Engineer: The target is Elongin-B: MTQSYQDVFLMIRRHKTTIFTDAKESSTVFELKRIVEGILKRPPDEQRLYKDKQLLDEDGKTLGECGFTSQTARPQAPATVVLDLYS

The starting nanobody, numbered sequentially along its chain, is: QVQLVESGGGLVQPGGSLRLSCAASGSTYPMDEMGWYRQAPGEQRESVASMDSGGYTKYADSVKGRFTISRDNAKNTVALQMNSLKPEDTAVYYCHAERRIGSIWIAYWGQGTQVTVSS

Computed backbone of the complex, before any changes:
């Protein structure tokens, strides 16, 4: 058994920057914001993340609870997360 | 935040030359790959040339022998020397850069610079 059904592959897009990363379905929205923080140096409270134009407004929800699945967020076709940054 | 700033586009006659330049401003680290893409009206964006941090280059078949990519890793800059230009080279040219951090990778795009080859 070489396949993990708990991994989701994400494309986090803002302006002319795209971050490609994997995560667990059990990872939280907050944990995803921490990854973004490490790269863009903006804290989670300045970040808004969107799936399909819907704000992911509960930092404690898992990516799976937000609708990201290993079947739809694949390495060759990652799911899109739109990032907005504000002060 | 990292921004790619392009320069050097313009209008040139067939057989002429142009040199495109791009700098990755705001970066405190060298890019793992830098290069150029182009897109003509109604066409898909295509890779033109790229160079990794070790100096390995790739070129589209249509530009081999005419275009030369170079980098300055310390300044995070990339340049494209375009010689023997043809009308089919007319396109918007985009600087592209990639950074890898473990299993994460980040792609950056410039705003594009127009290259027009016509009499």
């Amino acid at each position: 058994m070489t396949q993990s059904y708990q991994d989701v592959f994400l494309m986090i897009r803002r302006h002319k920057t795209t971050i490609f990363t994997d995560a667990k379905e059990s990872s939280t929205v907050f944990e995803l914001k921490r990854i973004v923080e490490g790269i863009l140096k903006r804290p989670p409270d300045e970040q808004r993340l969107y799936k399909d134009k819907q704000l992911l407004d509960e930092d404690g929800k898992t990516l799976g609870e937000c609708g990201f699945t290993s079947q739809t967020a694949r390495p060759q076709a990652p799911a899109t997360v739109v990032l907005d940054l504000y002060s | 935040q990292v921004q790619l700033v392009e320069s050097g586009g313009g209008l040139v006659q067939p057989g002429g030359s142009l040199r495109l330049s791009c700098a990755a401003s705001g970066s405190t680290y060298p890019m793992d790959e830098m290069g150029w893409y182009r897109q003509a009206p109604g066409e898909q964006r295509e890779s033109v040339a790229s160079m990794d941090s070790g100096g390995y280059t790739k070129y589209a078949d249509s530009v081999k022998g005419r275009f030369t990519i170079s980098r300055d890793n310390a300044k995070n800059t990339v340049a494209l020397q375009m010689n023997s230009l043809k009308p089919e080279d007319t396109a918007v040219y985009y600087c592209h850069a990639e950074r890898r951090i473990g299993s994460i990778w980040i792609a950056y795009w410039g705003q594009g610079t127009q290259v027009t080859v016509s009499s």

Analyst: All structures and binding effects here are computational predictions, not experimental measurements.

Engineer: What do Ser103Arg and Trp105Phe do in the binder's CDR3?

Analyst: They are expected to enhance affinity, and this design becomes the template. Ser103 only grazes the target's Phe20 and Asp22, whereas the long, positive arginine forms a salt bridge with Asp22. Phe105, like tryptophan, lies against Phe20 and shares a backbone hydrogen bond with it, while the binder's Ile104 loses contact with the target's Thr21. The bridge plausibly helps, though neither substitution is isolated.

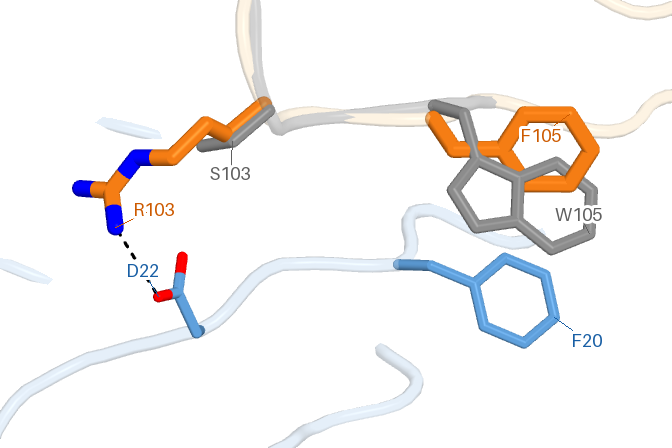
Ser103Arg and Trp105Phe beside the target's Phe20 and Asp22, with old side chains gray, new ones orange and target residues blue. Each close-up shows one of several predicted models, with close polar atoms joined by dashes; the text counts only contacts that most of the models share.

Engineer: What about Arg103Val with Phe105Trp?

Analyst: Predicted affinity is much lower. Valine is short and uncharged, so the salt bridge gives way to faint contact with the target's Phe20 and Asp22. Trp105 makes the same contacts as phenylalanine, which points toward the lost bridge as the cause.

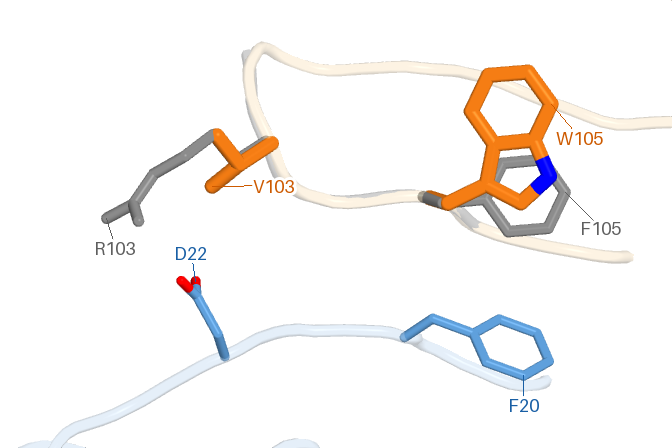
Arg103Val and Phe105Trp near the target's Phe20 and Asp22.

Engineer: And Arg103Trp with Ile104Leu?

Analyst: That pair is expected to reduce affinity sharply. The template's Arg103 pairs with the target's Asp22, and Ile104 rests on Ile39 in a target helix. Tryptophan cannot supply the charge and leucine branches differently, but this design has no reliable placement, so its contacts are unknown.

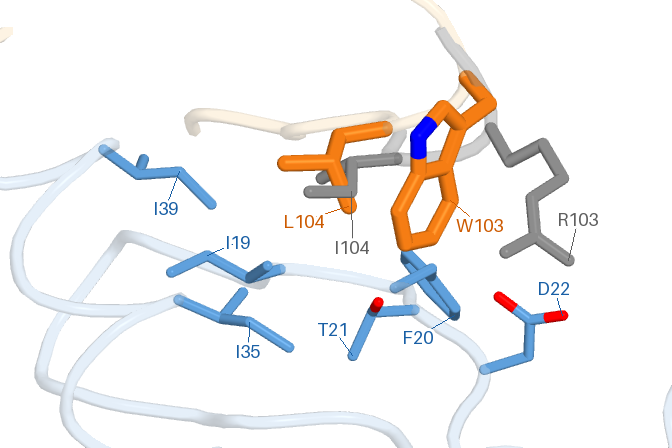
Arg103Trp and Ile104Leu with the target's Ile19 to Asp22, Ile35 and Ile39.

Engineer: How does Tyr56Arg in CDR2 fare with Ala107Glu in CDR3?

Analyst: Predicted affinity is higher, so both enter the template. Glu107 keeps alanine's backbone hydrogen bond with the target's Thr18, and its longer side chain also reaches Phe20, which may help. Position 56 has no persistent target contact before or after, so its contribution is unclear.

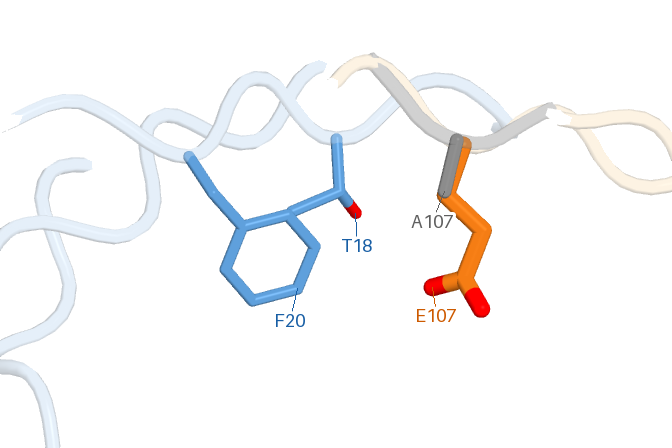
Ala107Glu beside the target's Thr18 and Phe20.

Engineer: Suppose we make Arg103Lys and Glu107Asn.

Analyst: Expect a large reduction in affinity. Lysine still forms the salt bridge and also lies against the target's Asp22. The shorter Asn107 holds the backbone bond to Thr18 but misses Phe20. Lost reach or charge at 107 could matter, as could lysine's smaller charged group at 103.

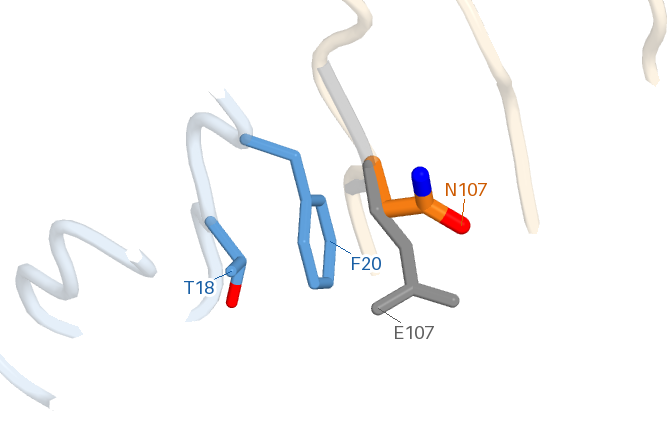
Glu107Asn beside the target's Thr18 and Phe20.

Engineer: What happens with Ile106Thr and Glu107Gln?

Analyst: Predicted affinity falls steeply. The binder's Ile106 sits against the target's Ile19 and Ile39, a hydrophobic patch spanning strand and helix. The smaller, polar threonine touches Lys16 instead. Gln107 loses Phe20, and its backbone bond moves from Thr18 to Lys16, suggesting that CDR3 has slipped along the target's strand.

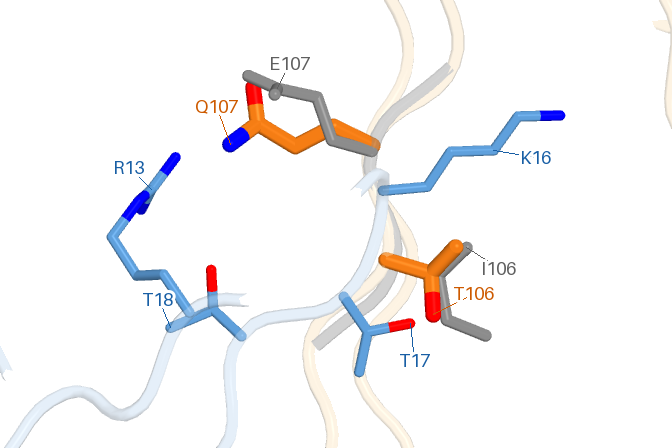
Ile106Thr and Glu107Gln near the target's Arg13 and Lys16 to Thr18, with the old binder laid onto the new pose.

Engineer: And Phe105Leu together with Ile106His?

Analyst: Predicted affinity is far lower, and the pose shifts. His106 leaves the hydrophobic patch and only brushes the target's Lys16 and Thr17. Leu105 still touches Phe20, but its backbone now bonds to Thr18. The binder's Arg100 gains contact with Phe20, and Arg103 gains hydrogen bonds to Phe20 and Thr21. However, its Glu107, Tyr108 and Trp109 lose their hold on Thr18, Thr17 and Lys16, respectively. The new alignment appears a poor trade.

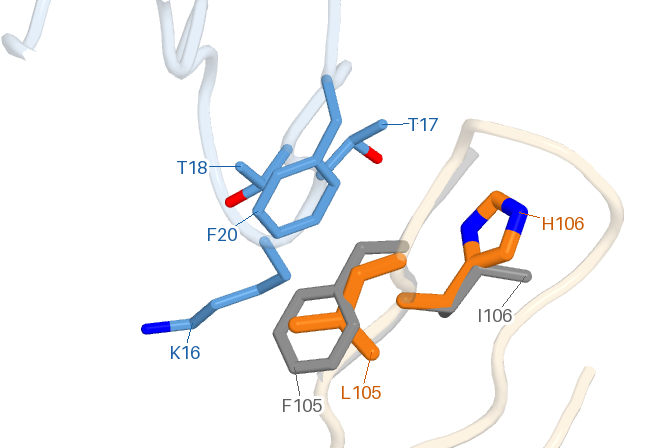
Phe105Leu and Ile106His near the target's Lys16 to Thr18 and Phe20, with the old binder laid onto the new pose.

Engineer: Where do Arg103Leu and Ile106Glu take us?

Analyst: To a much lower predicted affinity, with no dependable pose. Leucine cannot replace arginine's charge pairing with the target's Asp22, and glutamate would bring a charge to the hydrophobic Ile19 and Ile39. Either could be costly.

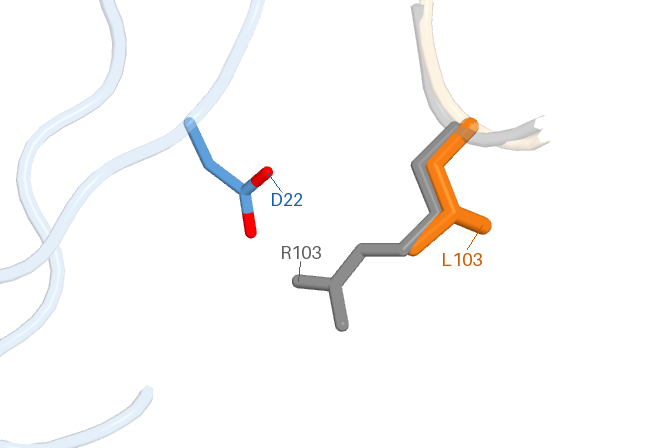
Arg103Leu near the target's Asp22, with the variant laid onto the template's pose.

Engineer: What about Glu98Leu and Phe105Arg, both in CDR3?

Analyst: These are expected to enhance affinity, and both carry forward into the template. Arg105 preserves the backbone bond and side-chain contact with the target's Phe20, so an aromatic ring seems unnecessary there. Neither residue at 98 touches the target consistently. The contacts do not explain the gain.

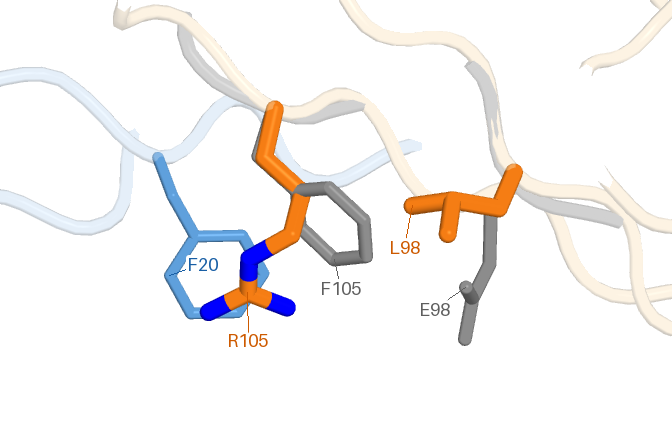
Glu98Leu and Phe105Arg, shown with the target's Phe20.

Engineer: How about Ile106Arg with Glu107Phe?

Analyst: Predicted affinity drops greatly, and the binder's position becomes uncertain. Arginine would put a bulky, charged group where isoleucine meets the target's Ile19 and Ile39. Phenylalanine replaces the flexible glutamate beside Thr18 and Phe20 with a rigid ring, and the two effects cannot be separated.

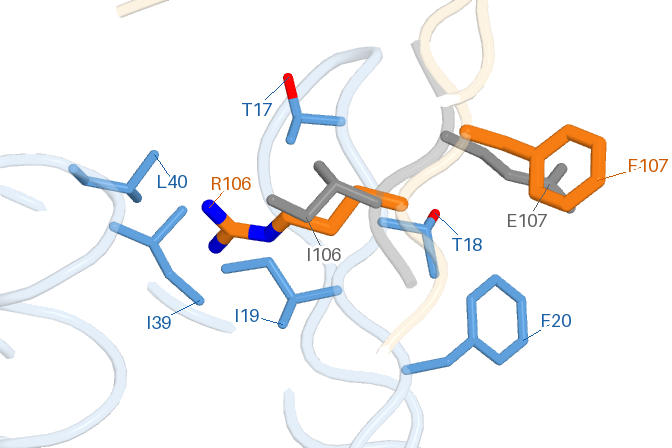
Ile106Arg and Glu107Phe near the target's Thr17 to Phe20, Ile39 and Leu40, with the variant laid onto the template's pose.

Engineer: And Arg103Gly with Tyr108Phe?

Analyst: The pair is expected to reduce affinity. Glycine gives up the salt bridge to the target's Asp22 and scarcely reaches Phe20, although the binder's Ile104 regains Thr21. Phe108 rests against Thr17 as tyrosine does, making the missing bridge the likelier cause.

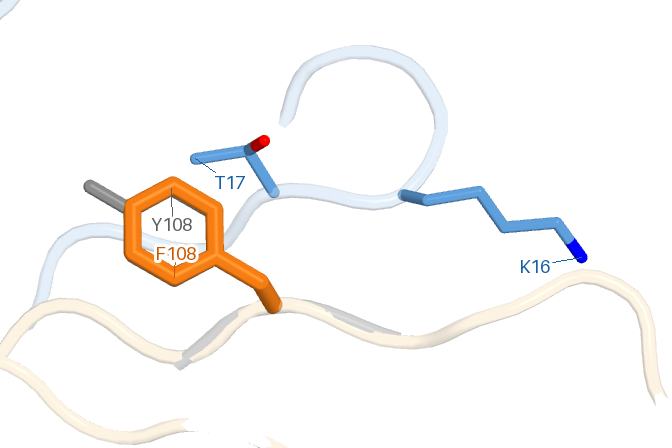
Tyr108Phe beside the target's Lys16 and Thr17.

Engineer: What comes of Ile104Trp and Ile106Ser?

Analyst: A far lower predicted affinity, without a trustworthy pose. Both template isoleucines touch the target's Ile39, and Ile106 also covers Ile19. Tryptophan may crowd that surface, while serine is probably too small and polar to cover it.

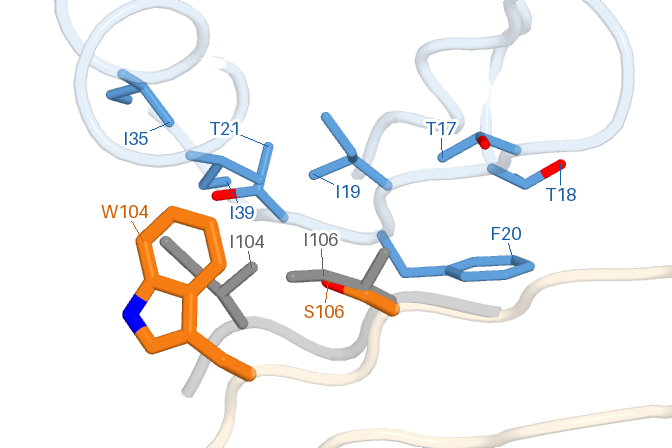
Ile104Trp and Ile106Ser near the target's Thr17 to Thr21, Ile35 and Ile39, with the variant laid onto the template's pose.

Engineer: Consider Ile104Arg with Ile106Leu.

Analyst: They are expected to reduce affinity greatly. Arg104 leaves the target's Ile39, lying against Ile35 and Thr21 and hydrogen bonding to the latter. Leu106 retains both Ile19 and Ile39. A charge beside the hydrophobic helix face may be unfavorable, or leucine's shape may fit less well despite touching the same residues.

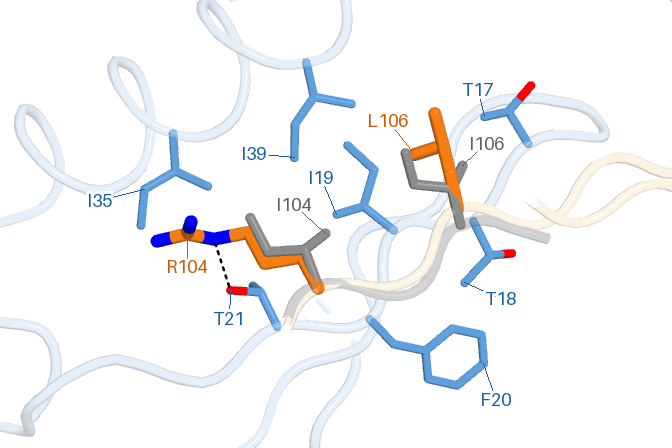
Ile104Arg and Ile106Leu with the target's Thr17 to Thr21, Ile35 and Ile39.

Engineer: What of Arg103Ser and Ile106Tyr?

Analyst: Predicted affinity is much lower, and no convincing arrangement emerges. Serine removes the charge that pairs with the target's Asp22, while tyrosine may be too large for isoleucine's place against Ile19 and Ile39.

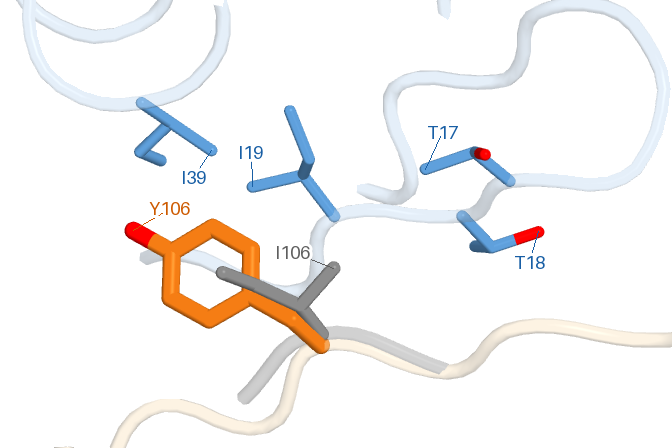
Ile106Tyr near the target's Thr17 to Ile19 and Ile39, with the variant laid onto the template's pose.

Engineer: How do Ile106Phe and Tyr108Glu compare with the template?

Analyst: Their predicted affinity is far below it. Phe106 keeps the target's Ile39 but trades Ile19 for Thr17, hinting that hydrophobicity needs a matching shape. Glu108 keeps tyrosine's contact with Thr17 and adds a hydrogen bond to it, while the binder's Gln1 loses its bond to the target's Arg14.

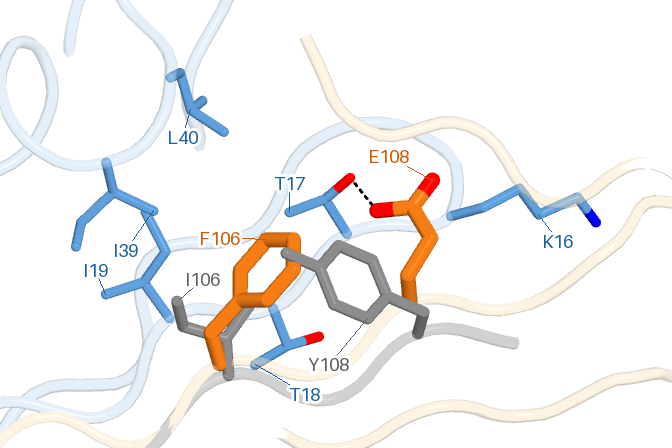
Ile106Phe and Tyr108Glu with the target's Lys16 to Ile19, Ile39 and Leu40.

Engineer: And Arg105His with Glu107Asp?

Analyst: Predicted affinity goes down. His105 maintains arginine's contacts with the target's Phe20, and the binder's Ile104 picks up Thr21. Asp107 keeps the negative charge and the backbone bond to Thr18 but, one carbon shorter, misses Phe20. That may contribute, as may histidine's weaker tendency to carry a charge.

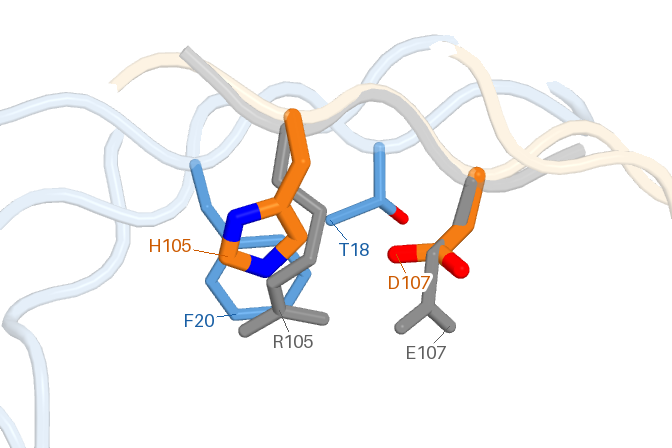
Arg105His and Glu107Asp beside the target's Thr18 and Phe20.

Engineer: What do Arg99Ser and Tyr108Ser do in CDR3?

Analyst: They are expected to enhance affinity, making this the new template. Ser108 replaces the ring's contact with a hydrogen bond to the target's Thr17, while position 99 has no stable target contact either way. CDR1 also engages: the binder's Thr28 bonds to the backbone of the target's Ile39 and touches Lys41, and its Tyr29 rests on Ile39. Smaller side chains may let that loop approach. Glu107 loses Phe20, so that contact appears dispensable.

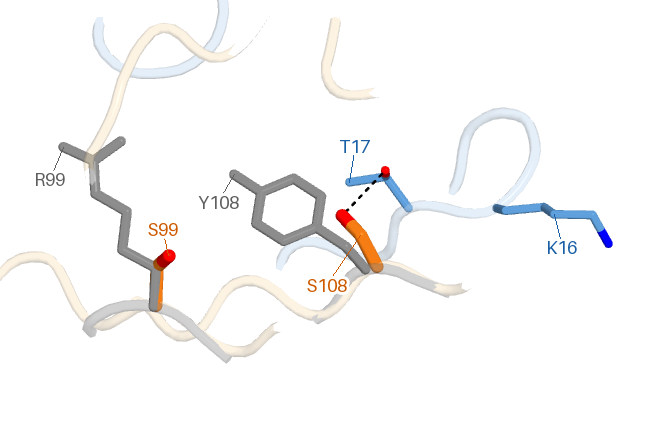
Arg99Ser and Tyr108Ser, shown with the target's Lys16 and Thr17.

Engineer: Which design is best overall?

Analyst: That last one, with a confidently modelled interface and far higher predicted affinity than the start. It carries Tyr56Arg, Glu98Leu, Arg99Ser, Ser103Arg, Trp105Arg, Ala107Glu and Tyr108Ser.

Its sequence is: QVQLVESGGGLVQPGGSLRLSCAASGSTYPMDEMGWYRQAPGEQRESVASMDSGGRTKYADSVKGRFTISRDNAKNTVALQMNSLKPEDTAVYYCHALSRIGRIRIESWGQGTQVTVSS

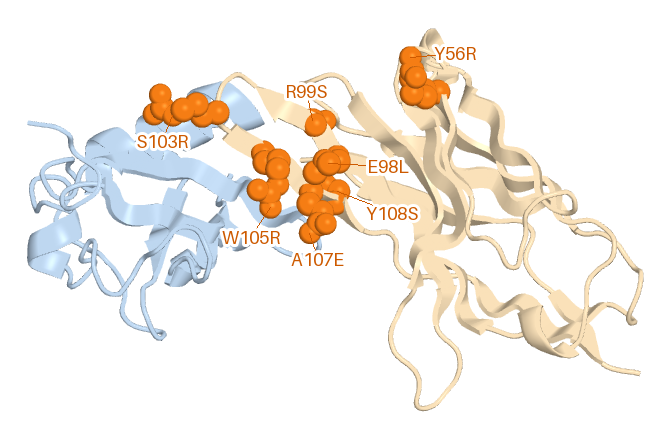
The final complex, with the target pale blue, the binder pale orange and side chains that differ from the start as orange spheres.

Engineer: So what does this target want from a binder?

Analyst: The predictions favor a binder that runs along the target's strand, with backbone bonds from positions 105, 107 and framework Trp109 to the target's Phe20, Thr18 and Lys16. They favor arginine at 103 for Asp22, and isoleucines at 104 and 106 for Ile39, with 106 also covering Ile19.

Position 105 accommodates aromatic residues or arginine against Phe20. Glutamate is the favored choice at 107, and a small hydrogen-bonding serine suits 108 beside Thr17. The binder's Thr28 and Tyr29 extend the interface around the target's Ile39, and its Gln1 bonds to Arg14. Any benefit from positions 56, 98 and 99 is unexplained by direct contact.

The predictions argue against removing the charge at 103, putting polar, charged or bulky residues at 104 or 106, and shifting the strand alignment. Because substitutions come in pairs, each single-position preference remains an inference.